The target is a RimJ/RimL family protein N-acetyltransferase from Nocardioides.

Target sequence: MTFPGAIPTLTDGPVTLRAHRPSDVERSVEQSVDAESVRWTTVPTPYSLDDARDYIGSRARAWLEDTEWPFAVEVDRRFGGSVELRNEGPGRAEVAFGSHPDIRGTGAMERALRLLLAWGFEARSLTTVIWWAHAGNWASRKLAWKVGFSFDGCVRQWLPQRGEMRDAWVGTLLASEPLQPREAWEIAADR

Starting minibinder: MFVAITRRSQRDDDEWYWVRRHDDDDEEDFILIFVGGHFVLNSDDGLFPLTEAEFESLLREALQ

Computed backbone of the complex, before any changes:
């Protein structure tokens, strides 16, 4: 891999995945201070410009070392969120994502995740992607369902947040499976 | 060609400098990155390899 030129740009309609860049900093702060982001993630609180700069500045190492494959989500030429795969060893990765509030409910993150997952299965030879969320994060669960994840269960006291250990929802997606729902939401949501 | 405003940060075994370039009618940021033996410029145009000499030249300007 010829770093840094090997970081791809992936596009589907108004959605582009690309490397993080310095001008993402302000909307990255807007995303991370949002109440839903604070509620459901481990972003520092209060989240600062320096926190965003640290995150953006560290992304080159992740790509160089193949520990994570992070992309900025650009929607209509503005930063709208982040999606990434975290390398878990041979053929395996964990997906992670977060969105700026102004792109939630628009279908943009669904497109972004499909781009990411298709790339990961093909370009990183992944066989399995795992999804985790704090139990009760229905927005994350529905998005995972939209892009083809199964729901595999609840693992008690597994994901730390702000000094507490919380129950976690877990699901998987296999390379052989389509990047779309395989069952009605009403059935998936009851699992 | 303009006044450079510099912000430096060092994390783990990486070294990177967040730099604000300032000219007559514009401000823009870029990041000078040294990681794993690679010298890299991260700008709004993307990530670009730098030679060591290019990196040092940009860094000297940024630290003035």
């Amino acid at each position: 891999m010829t770093f840094p030129g090997a970081i791809p740009t992936l596009t589907d309609g108004p959605v582009t995945l690309r490397a993080h860049r310095p001008s993402d900093v302000e909307r990255s702060v807007e995303q991370s201070v949002d109440a839903e982001s604070v509620r459901w993630t481990t972003v520092p609180t209060p989240y600062s410009l320096d926190d965003a700069r640290d995150y953006i500045g560290s992304r080159a190492r992740a790509w160089l070392e193949d520990t994570e494959w992070p992309f900025a989500v650009e929607v209509d030429r503005r930063f709208g969120g982040s999606v990434e795969l975290r390398n878990e060893g041979p053929g395996r990765a964990e997906v992670a994502f977060g969105s700026h509030p102004d792109i939630r409910g628009t279908g943009a993150m669904e497109r972004a995740l499909r781009l990411l997952l298709a790339w990961g299965f093909e370009a990183r030879s992944l066989t399995t992607v795992i999804w985790w969320a704090h139990a009760g994060n229905w927005a994350s669960r529905k998005l995972a369902w939209k892009v083809g994840f199964s729901f595999d269960g609840c693992v008690r006291q597994w994901l730390p947040q702000r000094g507490e250990m919380r129950d976690a929802w877990v699901g998987t997606l296999l390379a052989s499976e389509p990047l779309q729902p395989r069952e009605a939401w009403e059935i998936a949501a009851d699992r | 060609m303009f006044v450079a405003i510099t912000r430096r940060s060092q994390r783990d075994d990486d070294e990177w400098y967040w730099v604000r370039r300032h000219d007559d009618d514009d401000e823009e940021d870029f990041i000078l990155i040294f990681v794993g033996g690679h010298f890299v410029l991260n700008s709004d145009d993307g990530l670009f390899p730098l030679t060591e000499a290019e990196f040092e030249s940009l860094l000297r300007e940024a630290l003035q």

All structures and binding effects here are computed predictions, not measurements.

## Mutant 1: W18D

Binder W18, in strand 2, packs against target P22, V25, R53 and I56. Would W18D be predicted to bind more weakly than the starting design, or more strongly?

Result: Far more weakly, and no reliable pose emerges. A small, charged aspartate probably cannot cover this largely nonpolar patch. The starting design remains the running best.

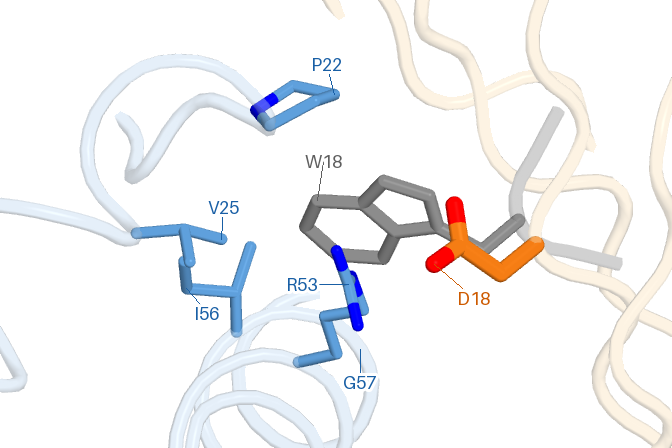
W18D near target P22, V25, R53 and I56, with the old side chain gray, the new one orange and target residues blue. Dashes in these pictures mark polar contacts in a single prediction; the text counts only contacts that most of the models share.

## Mutant 2: N42D

Binder N42, in strand 4, hydrogen-bonds to the backbone of target H20. Does N42D make the binder stick better in the model?

Result: No, predicted binding worsens. D42 only grazes target H20, P22 and A60. Aspartate lacks the amide's hydrogen-bond donor, which may contribute to the loss.

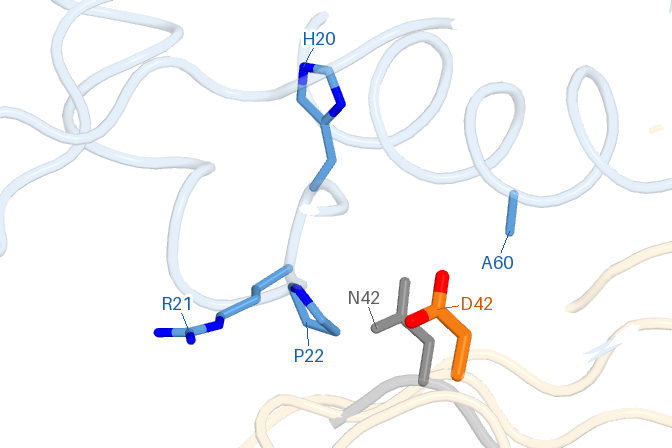
N42D beside target H20, R21, P22 and A60.

## Mutant 3: F30P

Binder F30, in strand 3, only brushes target P22. Assume F30P is introduced: is binding predicted to drop?

Result: Yes, steeply, and the complex cannot be modelled with confidence. Proline has no backbone NH and fits strands poorly, so the damage probably lies in the binder's own fold.

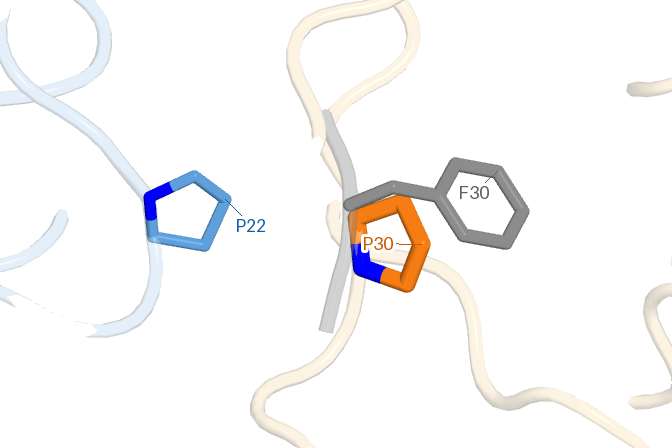
F30P next to target P22.

## Mutant 4: W18E

Binder W18 still covers target P22, V25, R53 and I56. Does W18E reduce predicted binding?

Result: Yes, greatly, again without a dependable pose. Glutamate reaches farther than aspartate, but it likely brings the same problem of a charge where a broad ring sat.

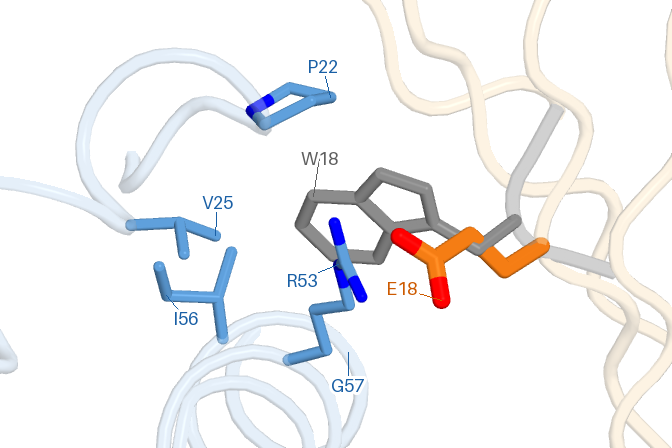
W18E among target P22, V25, R53 and I56.

## Mutant 5: R7W

Binder R7, in strand 1, lies against target D50 and R53 and forms a salt bridge with D50. Would R7W be expected to bind more weakly than the running best, or more strongly?

Result: More weakly. W7 packs against target D50, R53 and D54 but makes no polar bond to them. Packing alone apparently serves these acidic residues poorly.

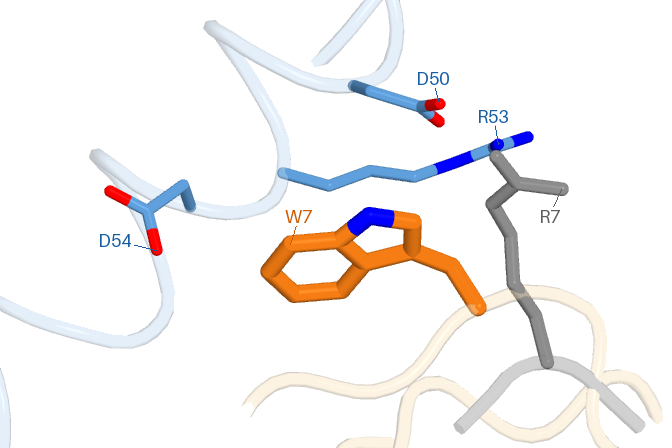
R7W with target D50, R53 and D54.

## Mutant 6: I33F

Binder I33, in strand 3, rests on target A60. Does I33F improve the predicted hold?

Result: No, predicted binding gets worse. F33 touches target G57 as well as A60, while binder R7 loses its packing on target R53. The larger ring may nudge the sheet away from the helix.

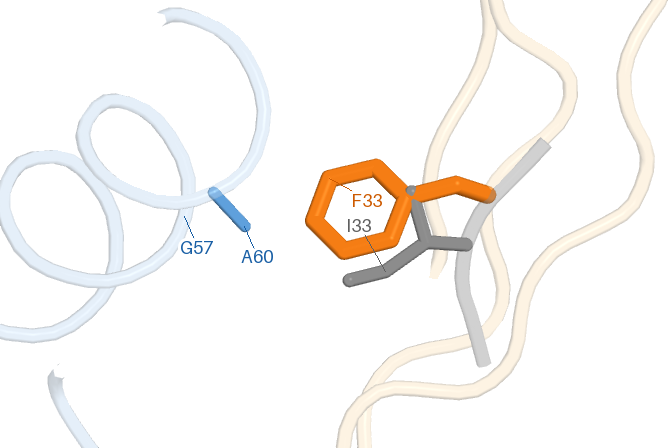
I33F facing target G57 and A60.

## Mutant 7: I31N

Binder I31, in strand 3, packs against target P22. With I31N in place, is binding predicted to fall?

Result: Yes, it is predicted to fall. N31 hardly reaches target P22 or G57, and binder R7 comes off target R53. A polar amide is probably a poor partner for the nonpolar proline ring.

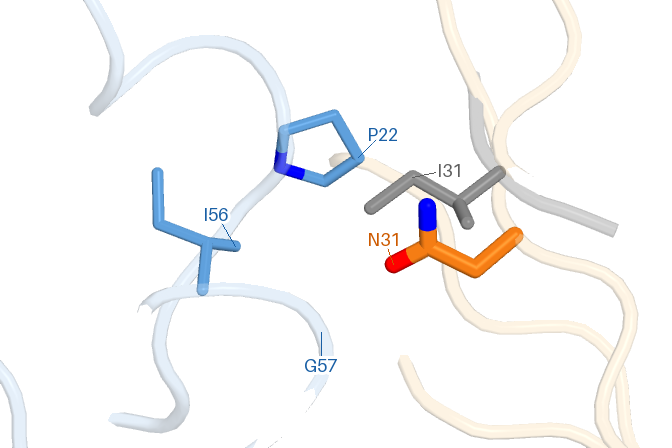
I31N near target P22, I56 and G57.

## Mutant 8: R7H

Binder R7 pairs with target D50 and leans on R53. Does R7H lower predicted binding?

Result: No, predicted binding increases, and R7H joins the running best. H7 keeps the packing and trades the salt bridge for hydrogen bonds to target D50 and D54. Binder W18 also gains a hydrogen bond to the backbone of target R53. Unlike tryptophan, the compact, polar ring seems able to satisfy both acids.

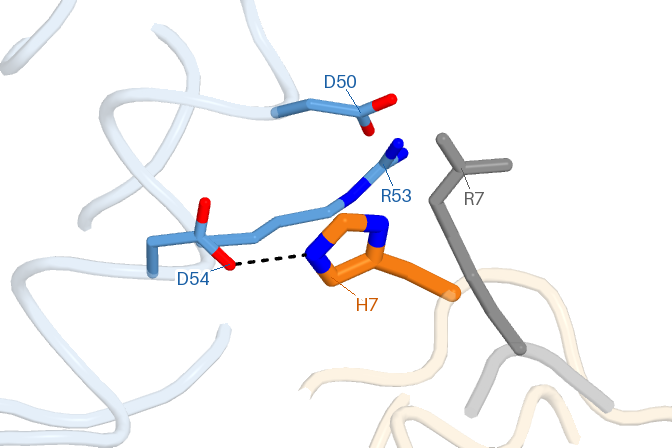
R7H beside target D50, R53 and D54.

## Mutant 9: S43L

Binder S43, in strand 4, only skims target R21 and P22. Would S43L be predicted to bind more weakly than the running best, or more strongly?

Result: More strongly, so S43L is carried forward. L43 is just as marginal at the interface, and its own contacts do not explain the gain. Elsewhere, binder D13 gains packing and a backbone hydrogen bond with target R61, while binder D14 loses its salt bridge to that residue.

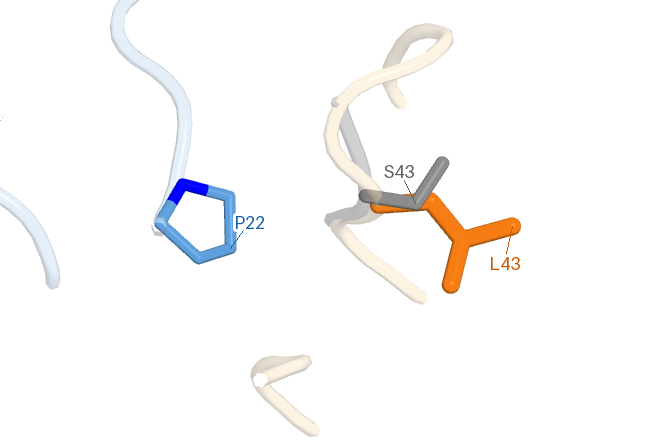
S43L next to target P22.

## Mutant 10: H38R

Binder H38, in strand 4, sits against target F3 and L64. Does H38R give a better predicted grip?

Result: No, predicted binding is worse. R38 packs on target L64 and hydrogen-bonds to its backbone, but leaves F3. Binder D13 also lets go of target R61. A ring probably spans the two hydrophobic side chains better than a flexible, charged chain.

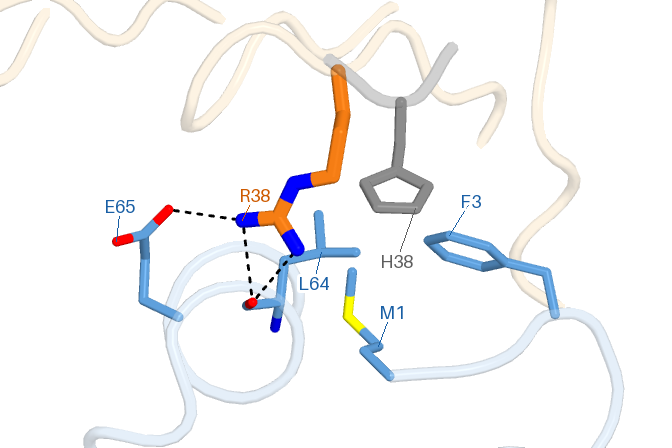
H38R among target M1, F3, L64 and E65.

## Mutant 11: S9K

Binder S9, in a loop, has no lasting contact with the target. Suppose S9K is made: is binding predicted to drop?

Result: Yes, sharply. K9 forms a salt bridge with target D54, but binder D13 loses target R61 and binder W16 loses its hydrogen bond to the backbone of target G57. The new pair may come at the cost of rearranging the loop.

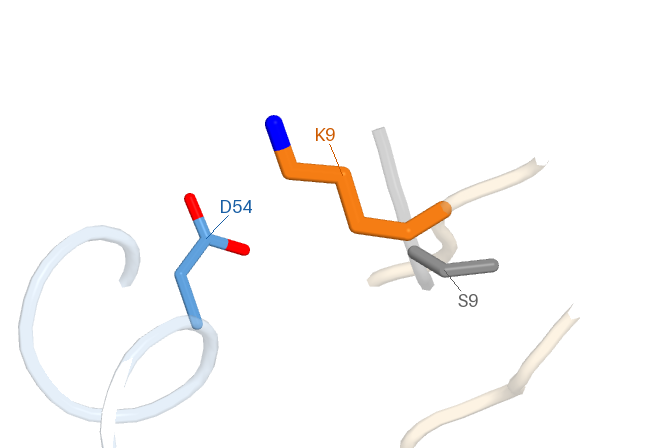
S9K beside target D54.

## Mutant 12: D14N

Binder D14, in the same loop, lies against target R61. Does D14N reduce computed binding?

Result: Yes, it does. N14 makes no persistent contact, and neighboring D13 also loses target R61. The negative charge likely helps hold the loop near this arginine.

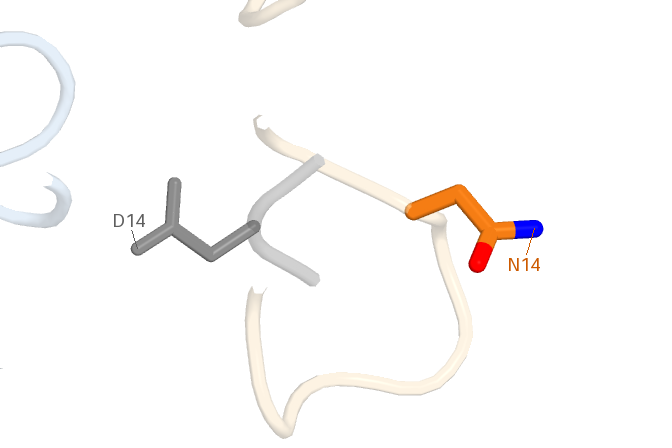
D14N with the old binder laid onto the new pose and no target residue close enough to draw.

## Mutant 13: N42Q

In the running best, binder N42 only lightly touches target H20, R21 and P22. Would N42Q be expected to bind more weakly, or more strongly?

Result: Far more weakly. Q42 hydrogen-bonds to the backbone of target H20, yet binder D13 loses target R61 and binder W16 loses target R53. Since aspartate also fares worse, the site may need both asparagine's short length and its neutral amide.

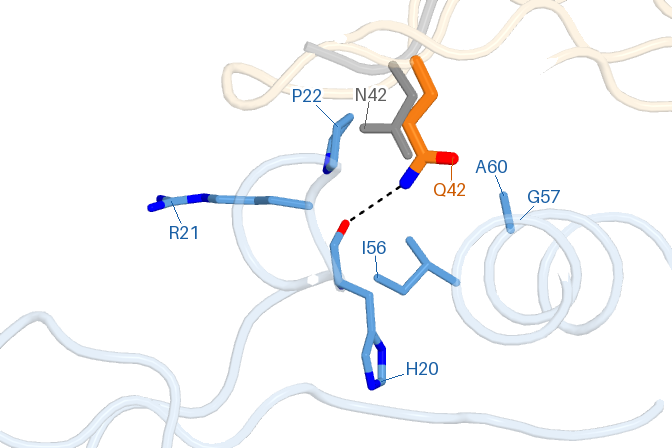
N42Q near target H20, R21, P22 and A60.

## Mutant 14: W16F

Binder W16, in strand 2, covers target R53, D54 and G57 and hydrogen-bonds to the G57 backbone. Does W16F help the binder stick in the model?

Result: No, predicted binding is much worse. F16 touches only target G57 and S58, and binder D13 again loses target R61. Phenylalanine has neither the indole's breadth nor its NH, and both probably matter.

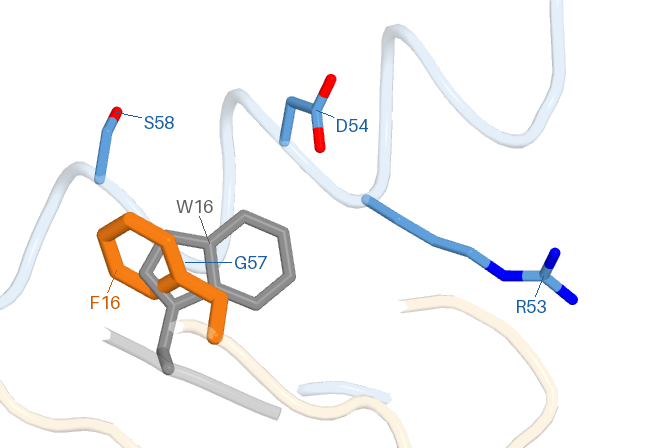
W16F against target R53, D54, G57 and S58.

## Mutant 15: T6L

Binder T6, in strand 1, just grazes target R53. Assume T6L is introduced: is binding predicted to decline?

Result: No, it is predicted to rise, and T6L enters the running best. L6 packs against target R53, with no other contact changing. The longer, nonpolar side chain likely reaches the arginine's hydrocarbon stem.

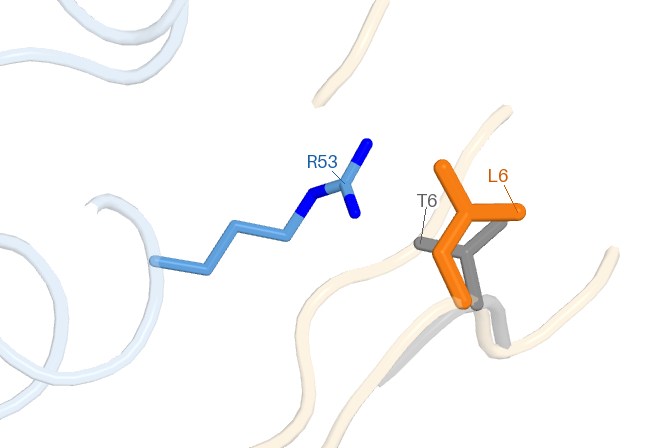
T6L next to target R53.

## Mutant 16: W18F

Binder W18 spans target P22, V25, R53 and I56. Does W18F weaken predicted binding?

Result: Yes, it weakens it. F18 keeps target P22, V25 and R53 but misses I56. An aromatic ring preserves the pose where the acids do not, though filling the patch seems to take tryptophan's size.

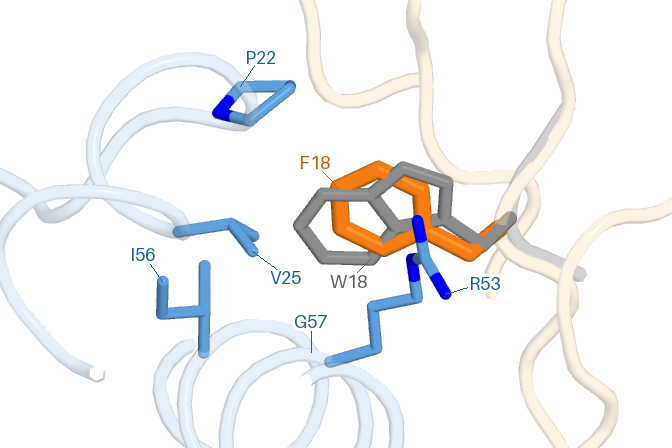
W18F among target P22, V25, R53 and I56.

## Mutant 17: W16E

Binder W16 lies over target R53, D54 and G57, hydrogen-bonded to the G57 backbone. Would W16E be predicted to bind more weakly than the running best, or more strongly?

Result: More weakly. E16 touches target G57 and forms a salt bridge with R61, but gives up R53, D54 and the hydrogen bond. Binder V35 and H38 also lose target F3. The salt bridge may offset part of the loss, but like phenylalanine, glutamate seems unable to replace the indole.

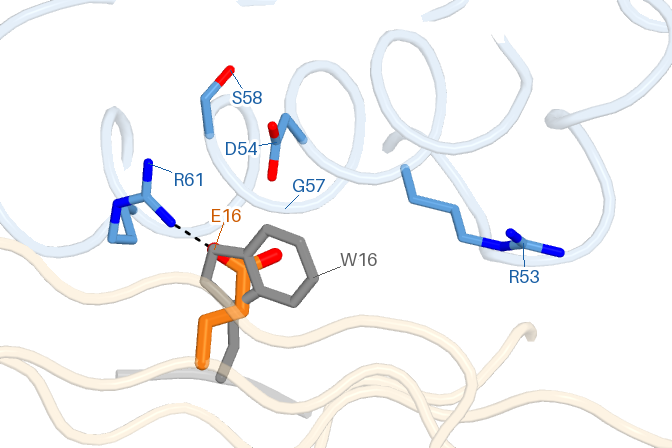
W16E near target R53, D54, G57, S58 and R61.

## Mutant 18: L6N

Binder L6 rests on target R53. Does L6N improve predicted binding?

Result: No, it makes it far worse. N6 hydrogen-bonds to target D54, while binder H7 loses that bond and its packing on target D50 and R53. The polar side chain appears to shift strand 1 and displace its neighbor.

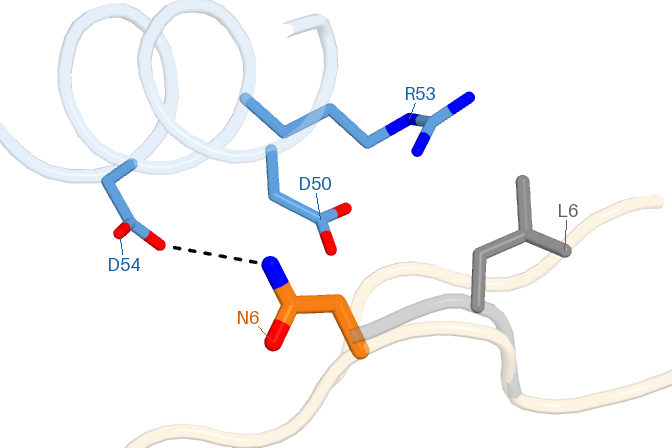
L6N with target D50, R53 and D54, the old binder laid onto the new pose.

## What the target wants

The overall best design is T6L+R7H+S43L, predicted to bind far better than the start, with a confidently modelled interface.

Final sequence: MFVAILHRSQRDDDEWYWVRRHDDDDEEDFILIFVGGHFVLNLDDGLFPLTEAEFESLLREALQ

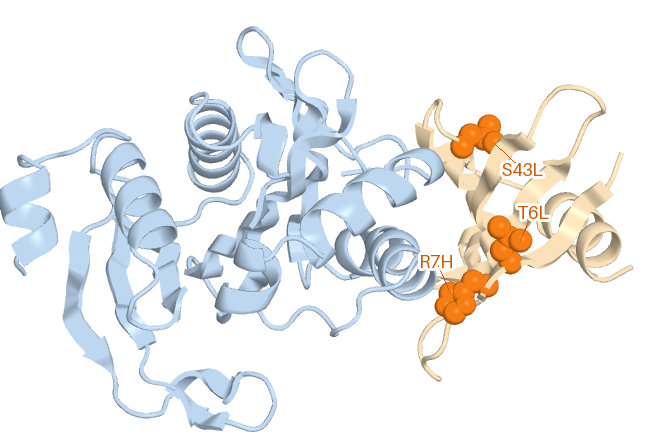
The final complex, with the target pale blue, the binder pale orange and the side chains that differ from the start as orange spheres.

The predictions favor two tryptophans at the heart of the interface: binder W18 over target P22, V25, R53 and I56, and binder W16 along target R53, D54 and G57. Beside them, they favor nonpolar leucine at binder position 6 against target R53, and histidine at position 7 to hydrogen-bond with target D50 and D54.

They also favor isoleucines at binder positions 31 and 33 for target P22 and A60, binder H38 across target F3 and L64, acidic binder D14 near target R61, and binder N42 by target H20. Leucine is preferred to serine at binder position 43, for unclear reasons.

The models argue against smaller or acidic replacements for either tryptophan, polar residues at binder positions 6 and 31, bulkier ones at 7, 33 and 42, and proline in strand 3. A new salt bridge or hydrogen bond, as with binder K9, E16 or N6, brings no predicted gain when established contacts are lost along with it.